Editing an antibody Fv against a Capnocytophaga antitoxin

The target was the ribbon-helix-helix domain antitoxin of a Capnocytophaga toxin-antitoxin system: MLLEEEFEKALSLKEEPKSSLLMIDLVLLARSENISDKEIKATLRHLFVKYYEEGNNNNGESRDKADKIADLLDAIEYDRV

The starting design had a heavy chain (HC) and a light chain (LC), each numbered sequentially: VH: QVQLVQSGAEVKKPGASVKVSCKASGYTFTSYGMSWVRQAPGQGLEWMGVIYTGGSTKYAQKLQGRVTMTTDTSTSTAYMELRSLRSDDTAVYYCARQYSGILDVWGQGTTVTVSS VL: DIQMTQSPSSLSASVGDRVTITCRASEDIDDYLSWYQQKPGKAPKLLIYAAGKLQTGVPSRFSGSGSGTDFTLTISSLQPEDFATYYCQQDLDPITFGQGTKLEIK

Here is the predicted structure of the unmutated complex.
């Protein structure tokens, strides 16, 4: 719940690399609080589905958010975060 | 328009290798993974593996040791190489863009025939 | 690996029929499920993602439902262009497909 809210805040930032770095920092913070990678990925996936659907409705900002989430999910999967 | 265009059909003998290419256009290639899926004649879809952004791979257990997936980001092209071919590797091979587990765009398929 | 079992393996139906295809996962996959349509000689096409979300450009007669282990694809009024093979796919990890359901004209 709170983790999703923090990801939403980071995704709202327009400035790169600040937005992307905050997303990474939130993953590291969640792990330090013993939130499992399974739960972190499930939270990100829920947000991905939301923004994927909105992006399919010609919302370019939502498409950019979906892209950031997908990239972070891939990074978690191959242990680069 | 997001598009995946694959290399042409191949005929191979048992024991050979095949390398199929998949050229992407219309999206930021480095932001997505690429899955490979094959389909033997009259059969269902079989997931072969994925190459993630950054170059890490996961392969289906059945194919571990025989398959290598790579990308060339300068040409926005993904490659799948299958070695030590057997007749039961005869199939249509698809690339598919992987977007958080969803295979939302597919290539046209590449027929690989392995015959003695 | 998570195994996906589709039912039926094949069925015959008439234009205008309501068709239901089911998919069962060997373990709880929440809503990590997609449905694909494949016509002979063509690549699969994404129909449904996240169990029930309709992909852009897919007619509204297609719908998906379910969560956990039991999932359903429904075609509310079958059209001639809907005769194809349908696959479910789980994406929890690693990706696996159901064996397919061939939908034929009666």
């Amino acid at each position: 719940m709170l983790l999703e809210e923090e990801f939403e805040k980071a995704l709202s930032l327009k400035e790169e690399p600040k937005s992307s770095l905050l997303m990474i920092d939130l993953v590291l913070l969640a792990r330090s609080e013993n939130i499992s990678d399974k739960e972190i990925k499930a939270t990100l996936r829920h947000l991905f589905v939301k923004y994927y659907e909105e992006g399919n409705n010609n919302n370019g900002e939502s498409r950019d958010k979906a892209d950031k989430i997908a990239d972070l999910l891939d990074a978690i999967e191959y242990d680069r975060v | 328009q997001v598009q995946l265009v694959q290399s042409g059909a191949e005929v191979k003998k048992p024991g050979a290798s095949v390398k199929v290419s998949c050229k992407a256009s219309g999206y930021t290639f480095t932001s997505y993974g690429m899955s490979w899926v094959r389909q033997a004649p009259g059969q269902g879809l079989e997931w072969m593996g994925v190459i993630y952004t950054g170059g890490s791979t996961k392969y289906a257990q059945k194919l571990q040791g025989r398959v290598t997936m790579t990308t060339d980001t300068s040409t926005s092209t993904a490659y799948m190489e299958l070695r030590s071919l057997r007749s039961d590797d005869t199939a249509v091979y698809y690339c598919a863009r992987q977007y958080s587990g969803i295979l939302d765009v597919w290539g046209q398929g590449t027929t690989v025939t392995v015959s003695s | 690996d998570i195994q996906m079992t589709q039912s039926p393996s094949s069925l015959s139906a008439s234009v205008g029929d309501r068709v239901t295809i089911t998919c069962r996962a060997s373990e709880d996959i929440d809503d990590y499920l997609s449905w694909y349509q494949q016509k002979p000689g063509k690549a699969p096409k994404l129909l449904i993602y996240a169990a029930g979300k309709l992909q852009t450009g897919v007619p509204s007669r297609f719908s998906g439902s379910g969560s956990g282990t039991d999932f359903t694809l429904t075609i509310s009024s079958l059209q001639p262009e809907d005769f194809a093979t349908y696959y479910c796919q789980q994406d929890l990890d690693p990706i696996t497909f159901g064996q397919g359901t061939k939908l034929e004209i009666k």

All structures and effects on binding here are computed estimates, not measured results.

The first variant, HC G54D/LC D31Q, read as a probable loss in affinity. In CDR-H2, HC Asp54 replaced a backbone hydrogen bond to target Arg80 with packing and a salt bridge. In CDR-L1, however, LC Asp31 had held target Arg45 by a salt bridge and a backbone hydrogen bond, and the neutral glutamine made no lasting contact. HC Tyr32 also lost its bond to target Asp67. The cost could not be assigned to either edit, and the start remained the running best.

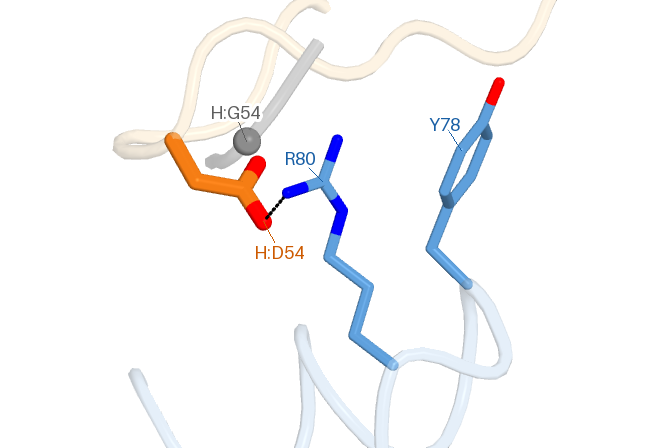
HC G54D is shown near target Tyr78 and Arg80, with the old side chain gray, the new one orange and target residues blue. Only one of the repeated predictions is pictured each time, with dashes for its possible hydrogen bonds; the description keeps to bonds found in a majority of the models.

HC Q98R/S100N, both in CDR-H3, was a probable improvement. HC Gln98 had made no steady contact, whereas the longer, positive arginine formed a salt bridge with target Asp74. HC Asn100 packed against target Phe48, as the serine had. Elsewhere, HC Thr53 gained a hydrogen bond to target Asp71, and LC Asp91 a salt bridge with target Arg45. Neither edit was tested alone, and both were carried forward.

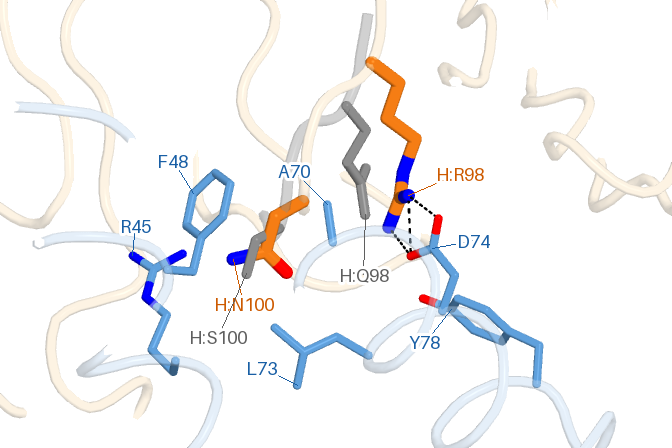
HC Q98R/S100N is shown with target Arg45, Phe48, Ala70, Leu73, Asp74 and Tyr78.

With HC G54P, the predicted hold on the target loosened. Glycine and proline both only grazed target Arg80, but the bond from HC Thr53 to target Asp71 and the bridge from HC Arg98 to target Asp74 disappeared. Position 54 may need the backbone freedom of glycine, which would also fit the aspartate result. Glycine stayed.

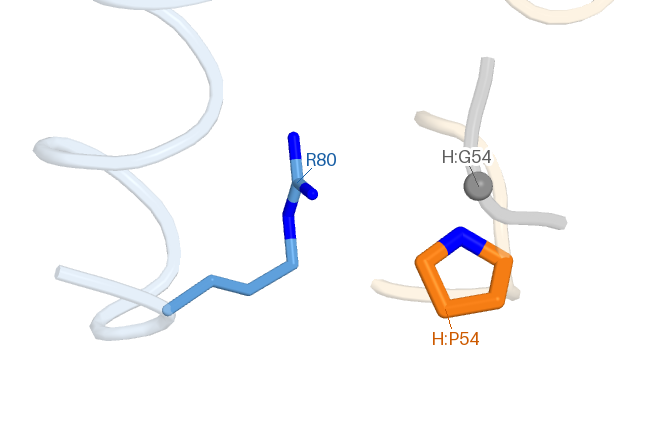
HC G54P is shown beside target Arg80.

The HC Y99Q variant was predicted to bind better than the running best. This CDR-H3 tyrosine had packed against target Phe48, Tyr52, Ala66, Asp67 and Ala70 and hydrogen bonded to Asp67. Glutamine kept the packing on target Phe48 and Ala70 and bonded to both Arg63 and Asp67. An amide can donate and accept hydrogen bonds, which probably suited this oppositely charged pair better than a bulky ring did. The edit was kept.

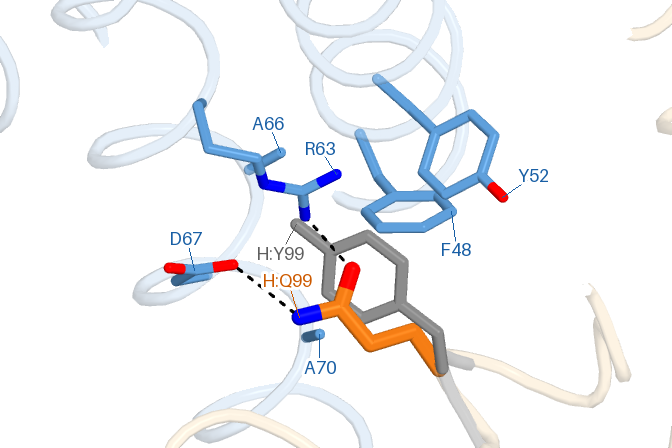
HC Y99Q is shown among target Phe48, Tyr52, Arg63, Ala66, Asp67 and Ala70.

Carrying HC Y32S/I102R, the binder was greatly impaired in predicted binding. HC Tyr32 in CDR-H1 had been hydrogen bonding to target Arg63, and HC Ile102 in CDR-H3 had rested on target Phe48 and Tyr52. The variant could not be placed reliably on the target, so its contacts were unknown. Removing a ring or pushing a charge against an aromatic patch could each have been responsible. Both edits were dropped.

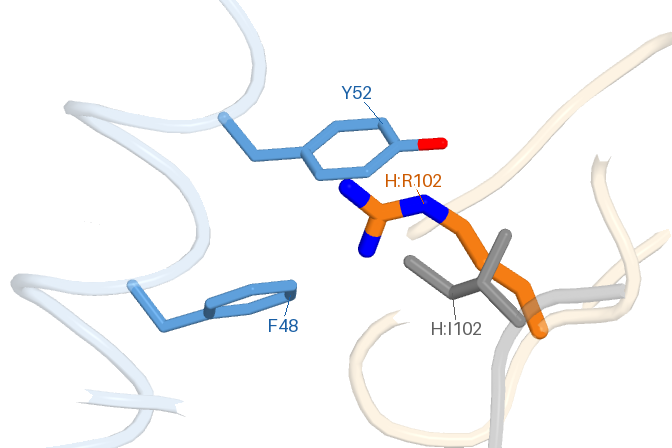
HC I102R, laid onto the earlier design's pose, is shown with target Phe48 and Tyr52.

The prediction for HC D104T/LC Y49R placed it far below the running best. Both original residues had engaged target Tyr52, HC Asp104 of CDR-H3 through a hydrogen bond and the framework residue LC Tyr49 through packing. Again no trustworthy binding arrangement emerged. Taking away a carboxylate partner and an aromatic neighbor together may have left that tyrosine poorly held. Neither edit was kept.

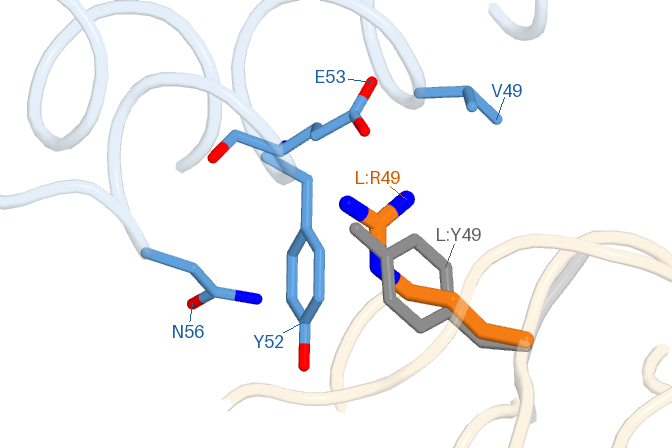
LC Y49R, laid onto the earlier design's pose, is shown with target Val49, Tyr52, Glu53 and Asn56.

HC Y52W read as a likely loss in affinity. The CDR-H2 tyrosine had packed on target Asp74 and Tyr78, and tryptophan touched Glu77 as well. Yet HC Ser31 lost a hydrogen bond to target Asp67, and HC Ile102 came off target Tyr52. The larger ring perhaps shifted the fit at a distance, and tyrosine was retained.

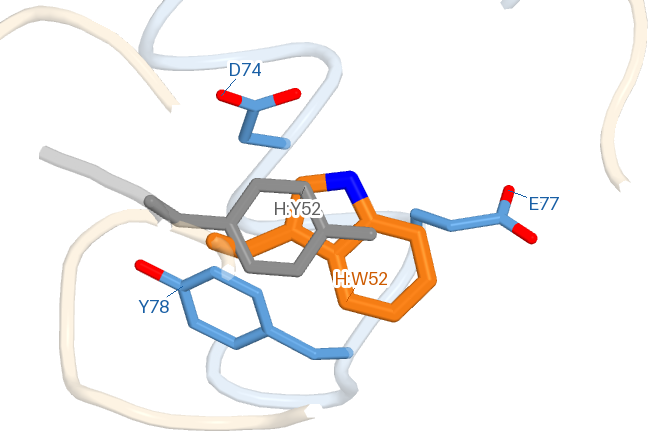
HC Y52W is shown against target Asp74, Glu77 and Tyr78.

HC Y32W/LC D30S was a probable improvement. HC Trp32 packed against target Arg63 in place of the tyrosine's hydrogen bond, and a broad indole ring is a good surface for an arginine. LC position 30, in CDR-L1, made no steady contact before or after. HC Asp104 and LC Gln55 gained contacts with target Tyr52, while HC Ile102 lost its packing. The tryptophan was the more obvious explanation, but removing a negative charge near an acidic target might also have helped. The pair became part of the running best.

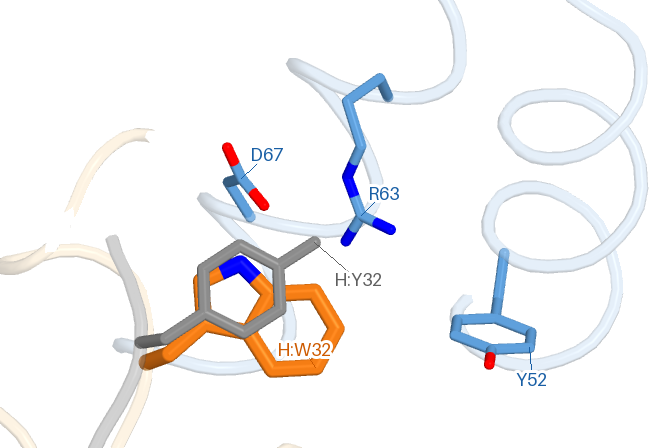
HC Y32W is shown with target Tyr52, Arg63 and Asp67.

With HC N100R/LC T56Q, the modelled grip weakened. HC Asn100 had been hydrogen bonding to target Arg45 and packing on Phe48 and Leu73. Arginine gave up that bond and formed salt bridges with target Asp74 and Glu77, while HC Tyr52 and Thr53 lost contacts with target Asp74 and Asp71, respectively. LC position 56, in CDR-L2, only brushed target Asn56 and Asn57 either way. The long arginine may have disturbed its neighbors, though its effect was not isolated. Both edits were discarded.

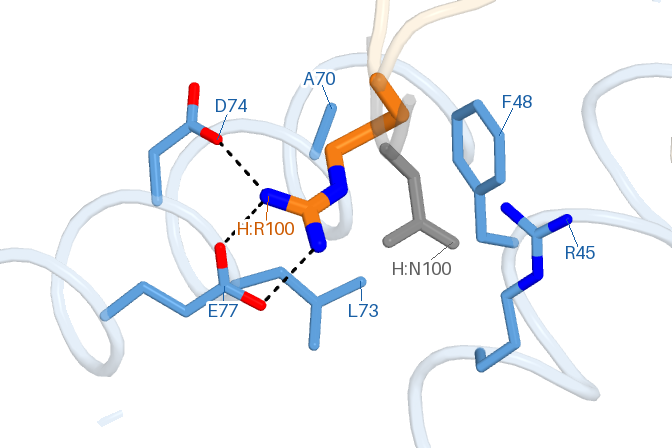
HC N100R is shown among target Arg45, Phe48, Ala70, Leu73, Asp74 and Glu77.

The LC Y32V/D91E variant was predicted to bind far worse than the running best. Valine in CDR-L1 still packed on target Arg45, and glutamate in CDR-L3 still formed a salt bridge with it. However, HC Asn100 and LC Asp31 lost their bonds to that arginine. A shorter packing residue and a longer acid may have displaced it, although the contacts did not fully explain so large a drop. The pair was set aside.

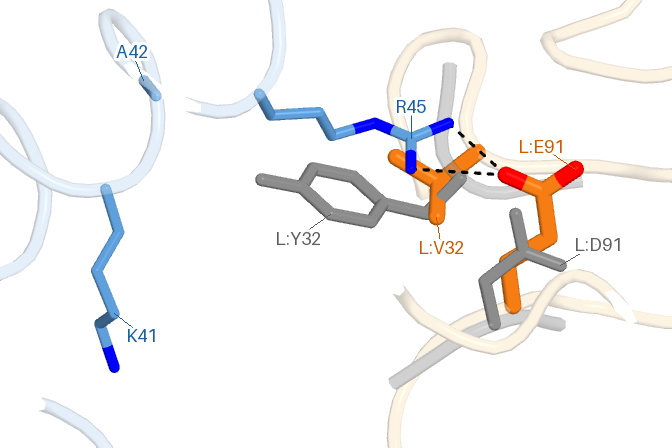
LC Y32V/D91E is shown with target Lys41, Ala42 and Arg45.

Carrying LC T56S, the binder was essentially unchanged in predicted binding. Serine packed on target Asn56, which threonine had only skimmed. The methyl group apparently mattered little, and the running best stayed as it was.

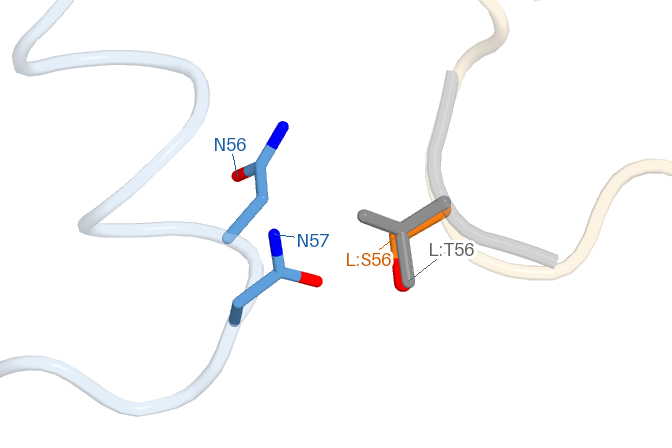
LC T56S is shown beside target Asn56 and Asn57.

The prediction for HC R98Y/I102T put it about level with the running best. HC Tyr98 hardly reached target Asp74, so the salt bridge was gone, and HC Thr102 lay as loosely against target Phe48 and Tyr52 as isoleucine had. The bridge therefore seemed dispensable in this setting. The edits were not adopted.

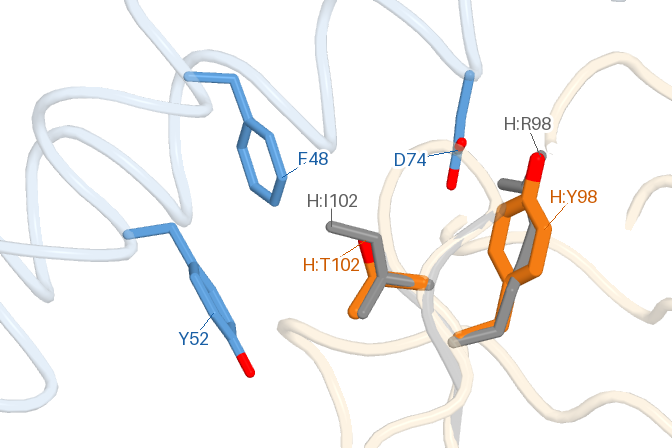
HC R98Y/I102T is shown with target Phe48, Tyr52 and Asp74.

LC D31F probably made no real difference to affinity. The aspartate's bonds to target Arg45 gave way to a glancing contact with His46, and LC Asp91 lost its bridge too. HC Asn100 gained packing on target Arg45, which may have compensated. Aspartate stayed, but its charge evidently was not essential.

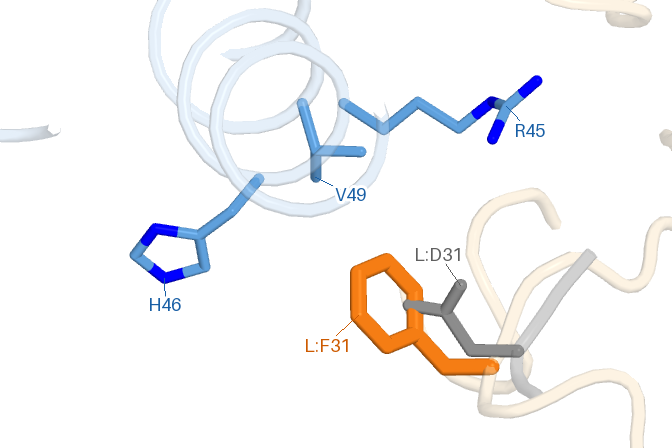
LC D31F is shown near target Arg45, His46 and Val49.

LC K53G was a probable wash. The CDR-L2 lysine had packed on target Val49 and paired with Glu53, and glycine did neither. Salt bridges exposed to water often contribute little, which may have been the case here. Lysine was left in place.

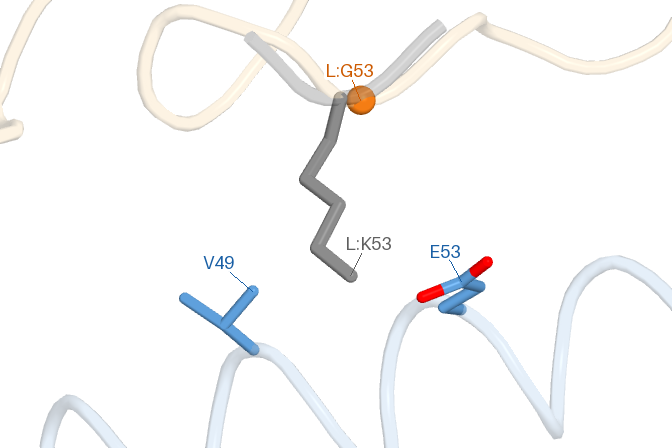
LC K53G is shown with target Val49 and Glu53.

With LC Y32R, the predicted hold was about the same. Arginine packed on target Arg45 as tyrosine had, despite their like charges, though LC Asp31 lost its backbone bond there. Arginines can stack, so a long side chain with a flat end may have sufficed, offering something valine lacked. The edit was not carried forward.

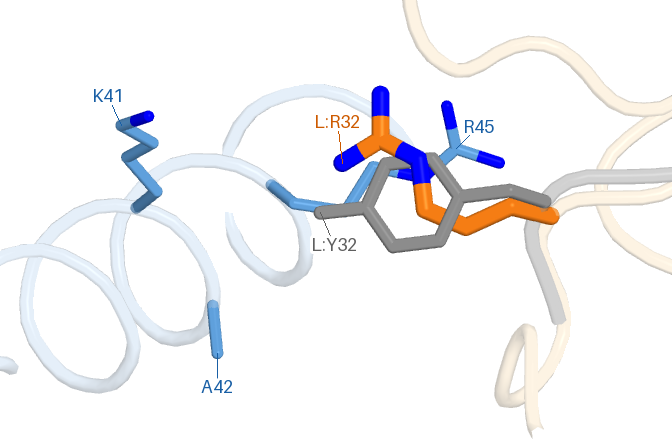
LC Y32R is shown with target Lys41, Ala42 and Arg45.

The HC R98N/LC D31A variant was judged roughly equivalent in predicted binding. HC Asn98 lost the bridge to target Asp74, and LC Ala31 barely reached target Arg45. Both bridges again appeared optional, hinting that the earlier gain from HC Q98R/S100N owed something to the asparagine at 100. The running best was unchanged.

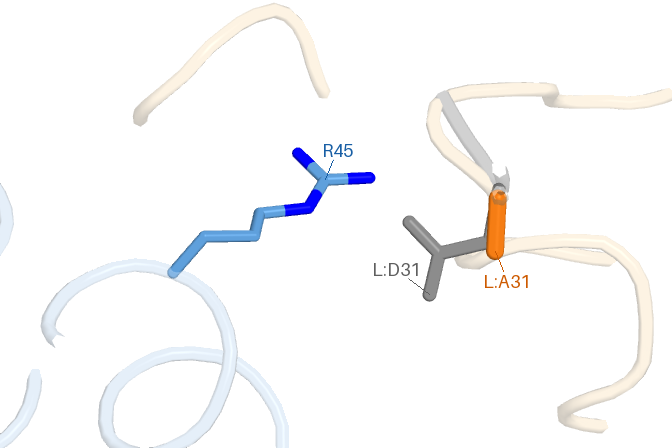
LC D31A is shown beside target Arg45.

The best design overall carried HC Y32W/Q98R/Y99Q/S100N and LC D30S, and was predicted to bind far better than the start, with a confidently modelled interface: VH: QVQLVQSGAEVKKPGASVKVSCKASGYTFTSWGMSWVRQAPGQGLEWMGVIYTGGSTKYAQKLQGRVTMTTDTSTSTAYMELRSLRSDDTAVYYCARRQNGILDVWGQGTTVTVSS VL: DIQMTQSPSSLSASVGDRVTITCRASEDISDYLSWYQQKPGKAPKLLIYAAGKLQTGVPSRFSGSGSGTDFTLTISSLQPEDFATYYCQQDLDPITFGQGTKLEIK

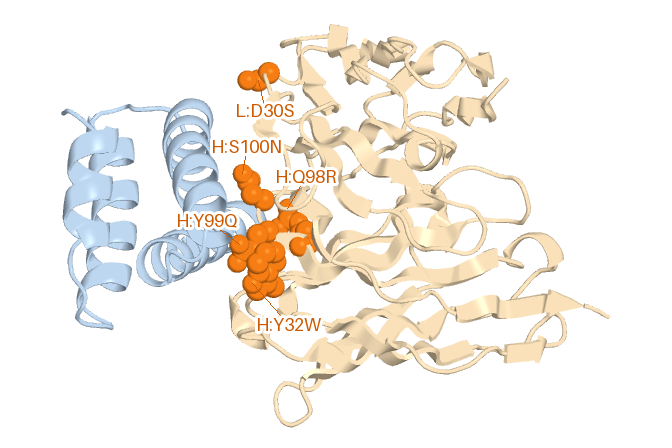
The final complex is shown with the target pale blue, the binder pale orange and side chains that differ from the start as orange spheres.

On this helical target surface, the predictions favored compact amides in CDR-H3. The clearest case was HC Gln99, bonding to target Arg63 and Asp67 while packing on Phe48 and Ala70. With less certain individual credit, they favored HC Asn100 between target Arg45, Phe48 and Leu73, and a large aromatic at HC 32 against target Arg63. They supported keeping HC Tyr52 on target Asp74 and Tyr78, and a flexible glycine at HC 54. Judging from paired edits, they also favored HC Asp104 and LC Tyr49 around target Tyr52, and a large LC 32 side chain with the short LC Asp91 at target Arg45.

The salt bridges from HC 98, LC 31 and LC 53 looked expendable, and new bridges did not guarantee a predicted gain. The predictions argued against tryptophan at HC 52, proline at HC 54 and stripping target Tyr52 of its partners, and more tentatively against arginine at HC 100 or 102.